# Fitting a nanobody to a Rhodobacterales phage protein

A tryptophan on a loop is the landmark of this site on a bacteriophage protein from Rhodobacterales. The site also takes in helices bearing serines, alanines and a histidine. Our binder is a nanobody, with three variable loops, CDR1 to CDR3, on a supporting framework.

Target sequence: MTANFKTPMLVSDSLRQFARGQECQMRSEWCNGDRETVVLCHSRRRAGTGMAQKPHDFWAYHGCSSCHAAEHMIEDRELYDAIRRTQYAVYAAFGTLTP

Starting nanobody: EVQLVESGGGVVQPGGSLRLSCAASGFTINTKSMYWYRQAAGIERELIASIFTDDRTKYVDSVKGRFTISRDNSENTMYLQMNSLRAEDTGLYYCARDGDRDLINDYYSPIENYYWGQGTLVTVSS

In silico complex, binder last:
């Protein structure tokens, strides 16, 4: 259980490298279907976290360039589903997260 | 060298039409997703239309039914046909192409890595 301290940020080169070539998990109407553009996208909706804090690599989605650019037009539910599907794909491949 | 050059902007009356062109060089136009953006004074650049490598098209609500994005692979050129123009369509219109690589873990929009044209001005006024 995380105490009331500031939680260390998870940054993982493995998660970022795994994202390359994956299917876009946003699956929005804006999806370009181009796996070559898929990266580990961190949601901009969390940009209001503290100034010294960076987004966790586990709170991110495999997103093509078009879906990433269109994130502001995508409903919260769709974003959360994209993150959930991304985490499932990571767990299916690795069984755990690595730093 | 990837280059995008827009043309076809001008002054039109409300209800009028314009066709914008985006001539591409340095790549084959149907191998990358491409986009039209516009920027009105004092406003951030906004996406208005997309054409993907499988020729699917997508439009924002404010232009649906009035604008059509297309491309001609033999001329390596993308187009934006704009009909029923309104005063709020006034702005600088840019064509853009997906970047060759996306930034990982970035807080910026992926459009920072796009290739951009110089823009062509569309003015809709009576």
């Amino acid at each position: 259980m995380t105490a009331n301290f500031k939680t260390p940020m998870l940054v993982s080169d493995s998660l970022r490298q795994f994202a390359r070539g994956q299917e876009c998990q946003m699956r929005s109407e804006w999806c370009n279907g181009d796996r070559e553009t898929v990266v580990l996208c961190h949601s901009r909706r969390r940009a209001g976290t503290g100034m010294a804090q960076k987004p966790h690599d586990f709170w991110a989605y495999h997103g093509c360039s078009s879906c990433h650019a269109a994130e502001h037009m995508i409903e919260d539910r769709e974003l959360y589903d994209a993150i959930r599907r991304t985490q499932y794909a990571v767990y299916a491949a690795f069984g755990t997260l690595t730093p | 060298e990837v280059q995008l050059v827009e043309s076809g902007g001008g002054v039109v009356q409300p209800g009028g039409s314009l066709r914008l062109s985006c001539a591409a060089s340095g790549f084959t136009i149907n191998t990358k997703s491409m986009y039209w953006y516009r920027q009105a004074a004092g406003i951030e650049r906004e996406l208005i239309a997309s054409i993907f490598t499988d020729d699917r098209t997508k439009y924002v609500d404010s232009v649906k039914g009035r604008f059509t994005i297309s491309r001609d692979n033999s001329e390596n050129t993308m187009y934006l046909q704009m009909n029923s123009l309104r005063a709020e369509d006034t702005g600088l219109y840019y064509c853009a192409r997906d970047g060759d690589r996306d930034l990982i873990n970035d807080y910026y929009s992926p459009i920072e890595n796009y290739y951009w044209g110089q823009g062509t001005l569309v003015t809709v006024s009576s």

All structures and outcomes here are computed, not measured. Each mutant is made from the best design so far, called the template, and compared with it. Substitutions are always in the binder, and numbering is sequential along each chain rather than by an antibody scheme.

## CDR3 and the helical patch

Is proline 110 to methionine a gain, a loss or a wash? A predicted loss. In CDR3, Pro110 rests against the target's His68 and Ala69. Methionine keeps His68, adds a backbone hydrogen bond to it and reaches the target's Val39 and Ser65, but leaves Ala69. The new contacts may not repay the cost of a much more flexible residue.

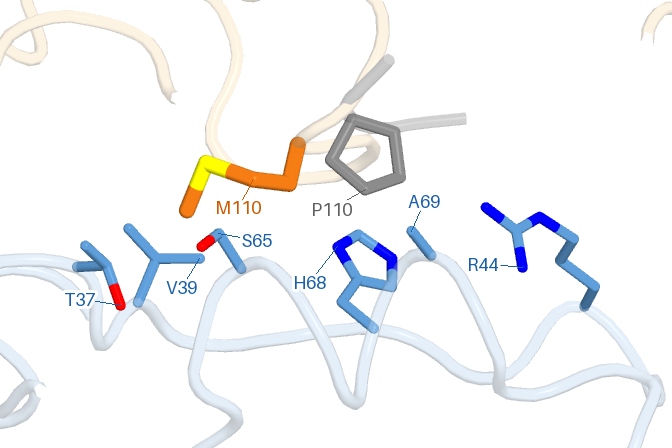
Proline 110 (gray) to methionine (orange), with target residues including Val39, Ser65, His68 and Ala69 in blue. Dashes in these pictures mark polar contacts in a single prediction; a bond that most other predictions lack is treated as absent in the text.

Should we expect tyrosine 114 to threonine to boost binding? No, expect a decline. This CDR3 tyrosine only grazes the target's Ser65 and Ala69, and threonine makes no lasting contact. Other binder residues gain contacts, so the interface offers no clear explanation.

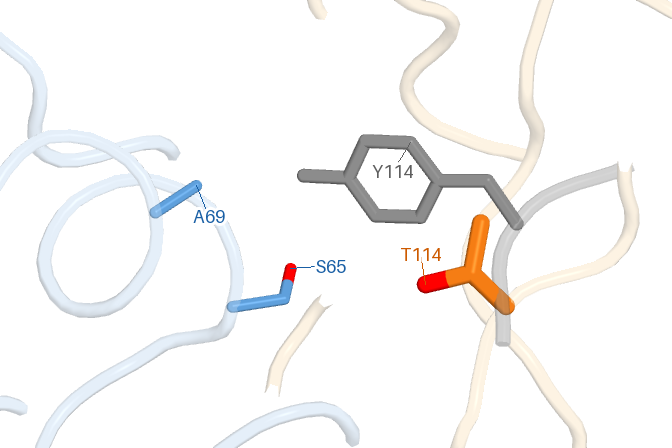
Tyrosine 114 to threonine, with the target's Ser65 and Ala69.

Is binding enhanced by aspartate 98 to glutamine? No, it is predicted to diminish. Glutamine keeps the hydrogen bond to the target's Ser65 and removes a negative charge near its Asp34, while the binder's Tyr35 gains a hydrogen bond to target Ser66. These changes look helpful and leave the loss unexplained.

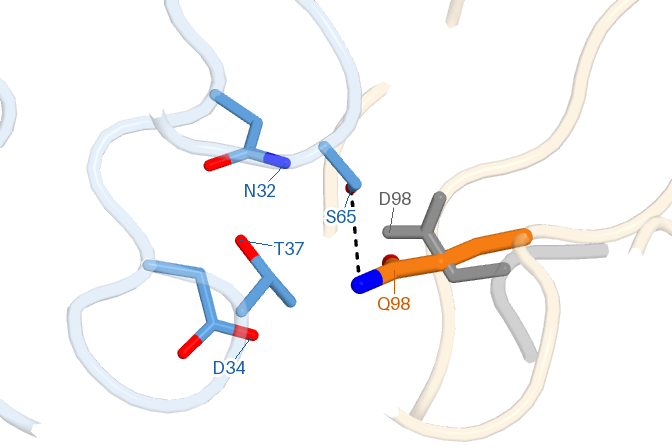
Aspartate 98 to glutamine, with the target's Asn32, Asp34, Thr37 and Ser65.

Do tyrosine 107 to glutamine and proline 110 to threonine together compromise binding? No, the modelled mutant about matches the template. Gln107 meets the target's His42, where tyrosine had no stable partner. Thr110 trades the target's Ala69 for Ser65 and hydrogen-bonds to His68. Their separate effects are unknown, and neither is kept.

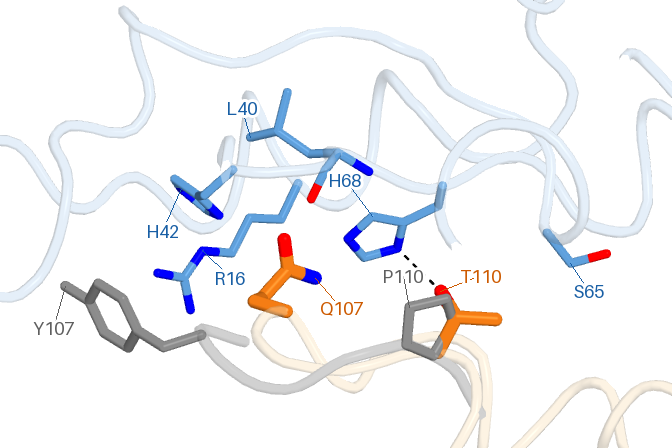
Tyrosine 107 to glutamine and proline 110 to threonine, with the target's His42, Ser65 and His68 and the old binder laid onto the new pose.

## CDR2 and the tryptophan loop

How does lysine 58 to glycine, paired with leucine 103 to lysine, compare with the template? It probably matches it, and the template stays. Lys58 lies against the target's Trp30 and forms a salt bridge with its Glu29, whereas glycine merely brushes Trp30. Position 103, in CDR3, has no lasting contact either way. The salt bridge may therefore be dispensable.

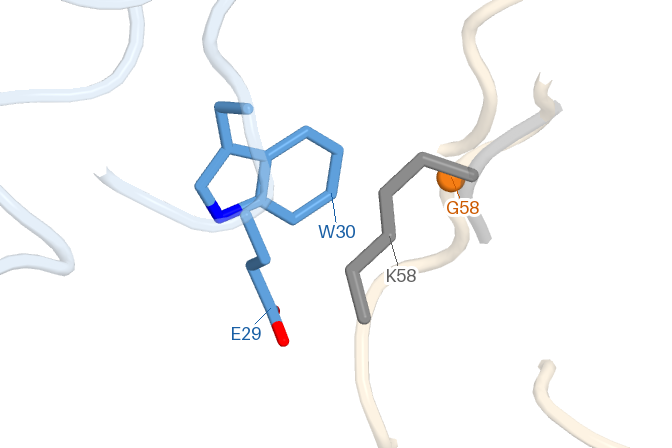
Lysine 58 to glycine, with the target's Glu29 and Trp30.

Gain, loss or wash for arginine 56 to leucine? A large predicted loss. Arg56 hydrogen-bonds to the target's backbone at Cys31 and Asn32. A leucine side chain cannot donate such bonds, and the mutant cannot be placed reliably on the target, which suggests that the arginine anchors CDR2.

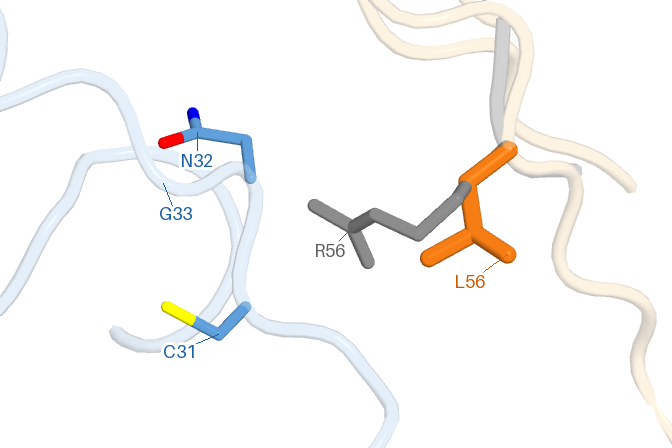
Arginine 56 to leucine, laid onto the earlier design's pose, with the target's Cys31, Asn32 and Gly33.

Should serine 50 to asparagine strengthen binding? No, expect a steep decline. Ser50 lightly touches the target's Trp30, while asparagine presses against it and hydrogen-bonds to target Ser66. Nearby, the binder's Leu47 gains packing, but Lys58 loses target Glu29 and Pro110 loses target Ala69. The larger side chain may be nudging the whole interface out of position.

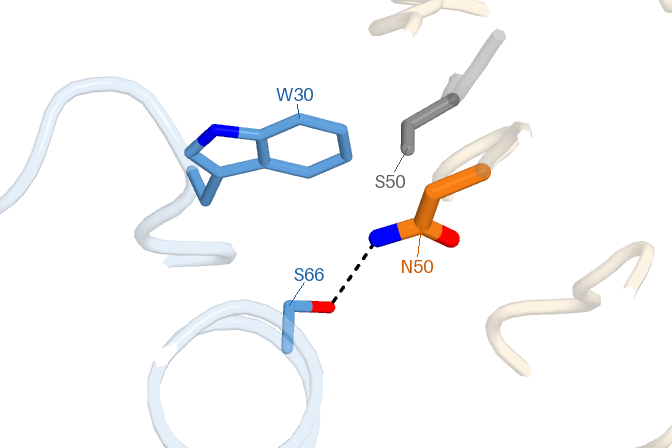
Serine 50 to asparagine, with the target's Trp30 and Ser66.

Is binding enhanced by lysine 58 to alanine? Yes, it is predicted to be, and this mutant becomes the template. Alanine gives up the salt bridge to the target's Glu29 but still sits against Trp30. The binder's Asp98 gains a hydrogen bond to target Asn32, and Pro110 reaches target Ser65. A methyl group plausibly supplies the contact with the ring that glycine largely lacks, without a long lysine chain to immobilize.

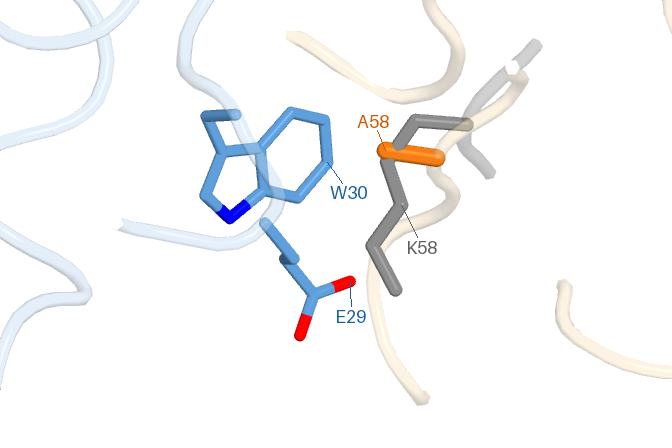
Lysine 58 to alanine, with the target's Glu29 and Trp30.

Does tyrosine 59 to arginine compromise binding? No, the prediction is level with the template, which stays. Both side chains only skim the target's Glu29 and Trp30, and the added positive charge forms no salt bridge.

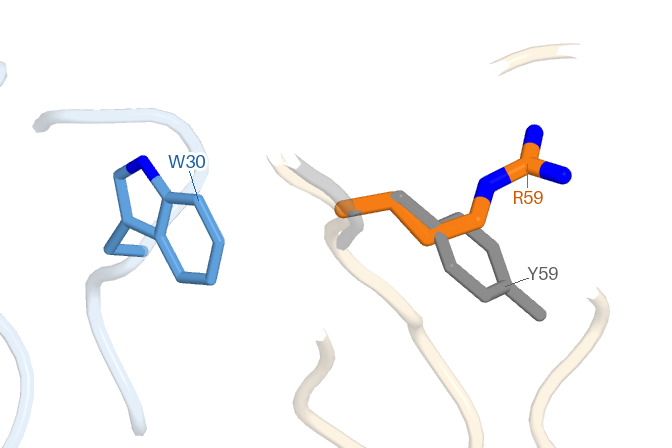
Tyrosine 59 to arginine, with the target's Trp30.

## The middle of CDR3

How does asparagine 105 to lysine fare? It probably matches the template. Asparagine has no regular partner, and lysine just reaches the target's Val39, apparently too lightly to matter.

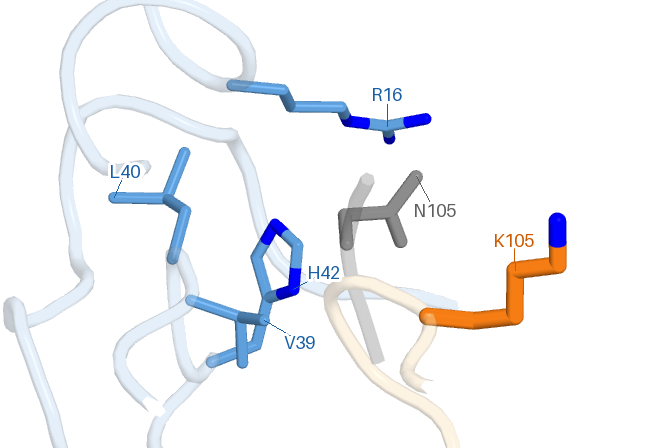
Asparagine 105 to lysine, with the target's Arg16, Val39, Leu40 and His42.

Is asparagine 105 to tryptophan a gain, a loss or a wash? A computed wash. Even this large ring only grazes the target's Arg16 and Val39. The position seems indifferent to both charge and bulk, and Asn105 stays.

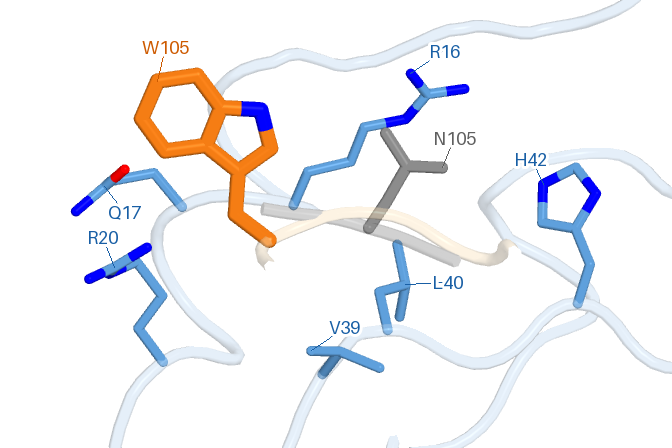
Asparagine 105 to tryptophan, with target residues including Arg16, Arg20 and Val39.

Should we expect a boost from isoleucine 104 to leucine? No, expect no real change. Isoleucine brushes the target's Arg16 and Val39. Leucine settles against its Thr37 and Ser65 and makes a backbone hydrogen bond to its Arg20, but the binder's Asp98 loses its bond to target Asn32 and its closeness to Asp34. These changes may cancel, and isoleucine is retained.

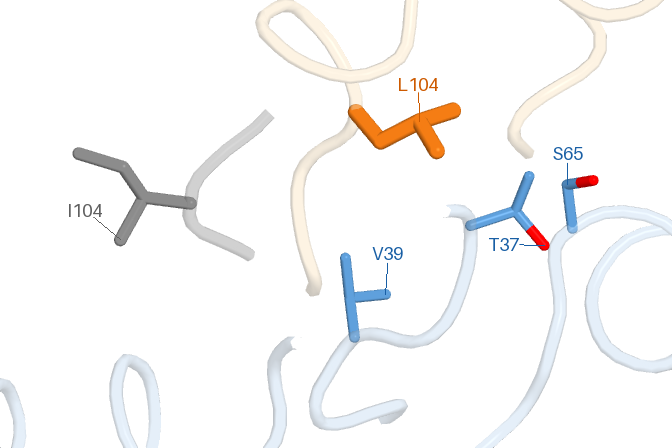
Isoleucine 104 to leucine, with the target's Thr37, Val39 and Ser65 and the old binder laid onto the new pose.

Is binding enhanced by serine 109 to aspartate? No, predicted binding is essentially unaltered. Neither residue holds a contact with the target, and serine stays.

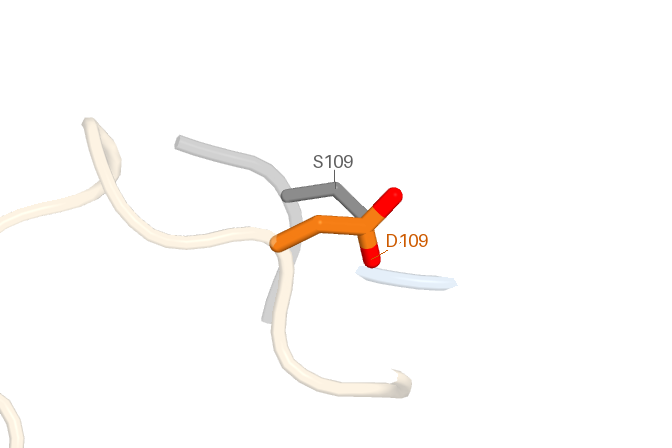
Serine 109 to aspartate, with no target residue close enough to draw.

## CDR1 and CDR3 at the rim

Do threonine 28 to proline and glycine 99 to leucine together compromise binding? No, they bring a predicted improvement, and both enter the template. Neither position, in CDR1 and CDR3 respectively, holds a target contact before or after. Instead, the binder's Tyr35 gains hydrogen bonds to target Asn32 and Ser65, and its Leu47 meets target Ala69. The binder's Asp98 parts from target Asn32 and Asp34, and Pro110 from target Ser65. Both substitutions restrict the backbone, so they may act through loop shape, though neither can be credited alone.

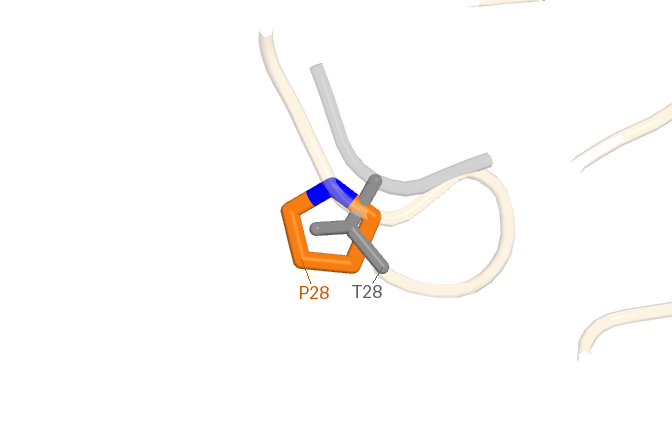
Threonine 28 to proline, with no target residue close enough to draw.

How does serine 109 to aspartate compare on this new template? It probably matches it. Where serine has no partner, aspartate now forms a salt bridge with the target's Arg44, but the binder's Leu47 loses target Ala70. The exchange brings no evident benefit and is not kept.

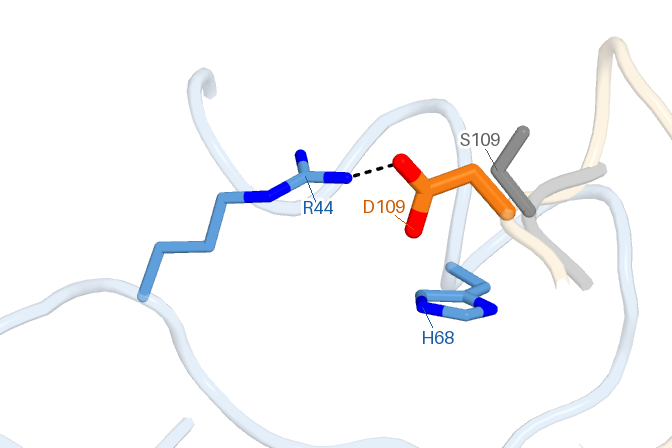
Serine 109 to aspartate, with the target's Arg44 and His68.

Gain, loss or wash for tyrosine 108 to aspartate? A predicted wash, so tyrosine stays. Its faint touch on the target's His68 disappears, while the binder's Arg101 gains a hydrogen bond to the backbone of target Val38. The ring seems to contribute little.

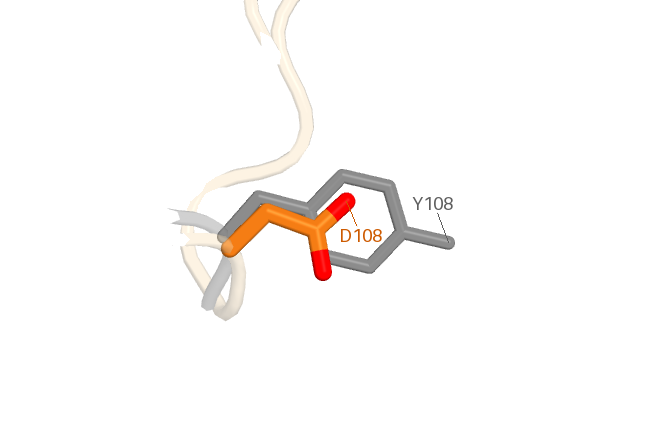
Tyrosine 108 to aspartate, with no target residue close enough to draw.

Should serine 109 to aspartate with glutamate 112 to aspartate boost binding? No, expect about the same, and the template stands. Asp109 comes only into glancing contact with the target's Arg44 and His68, and position 112 has no stable partner with either acid.

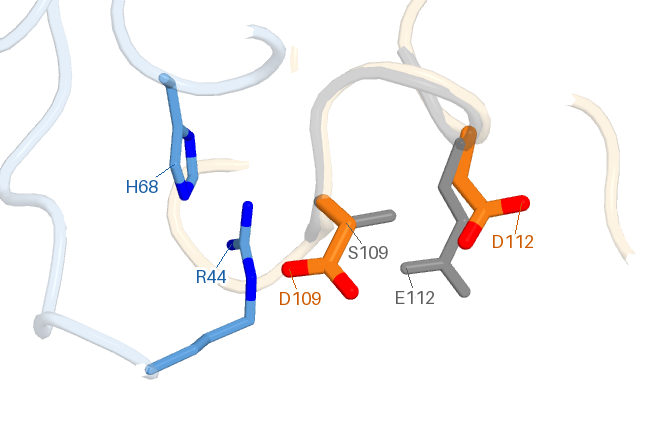
Serine 109 to aspartate and glutamate 112 to aspartate, with the target's Arg44 and His68.

## The whole interface

The best design carries threonine 28 to proline, lysine 58 to alanine and glycine 99 to leucine. It is predicted to be far better than the start, and its interface is modelled with confidence.

Final nanobody: EVQLVESGGGVVQPGGSLRLSCAASGFPINTKSMYWYRQAAGIERELIASIFTDDRTAYVDSVKGRFTISRDNSENTMYLQMNSLRAEDTGLYYCARDLDRDLINDYYSPIENYYWGQGTLVTVSS

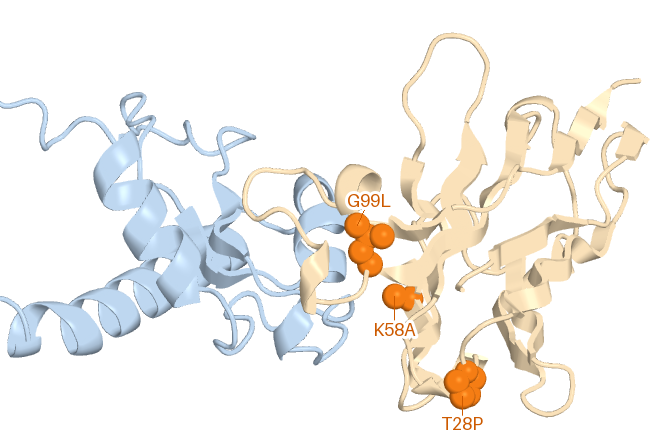
The final complex, with the target pale blue, the binder pale orange and the side chains that differ from the start as orange spheres.

The predictions favor a close, mostly nonpolar cradle for the target's Trp30, built from the binder's framework Leu47 and Val60 and CDR2 Ser50, Phe52 and Ala58. Small side chains suit positions 50 and 58. Beside them, position 56 favors an arginine that hydrogen-bonds to the target's backbone, at Glu29 and Cys31 in the final model.

On the helical patch, the favored binder offers hydrogen bonds from Tyr35 and Asp98 to target Ser65 and sets a compact Pro110 against target His68 and Ala69. Further along, its Ile104 backbone and acidic Asp106 engage target Arg20, and its Tyr107 meets target Asp13 and Arg16, though no mutant shows these contacts to be essential. Away from direct contact, the binder's Pro28 and Leu99 are favored as a pair.

The predictions argue most strongly against leucine at binder position 56 and asparagine at 50, and also against methionine at 110, glutamine at 98 and threonine at 114. They give no reward for a salt bridge in itself, or for adding charge or bulk along the loosely held rim of CDR3.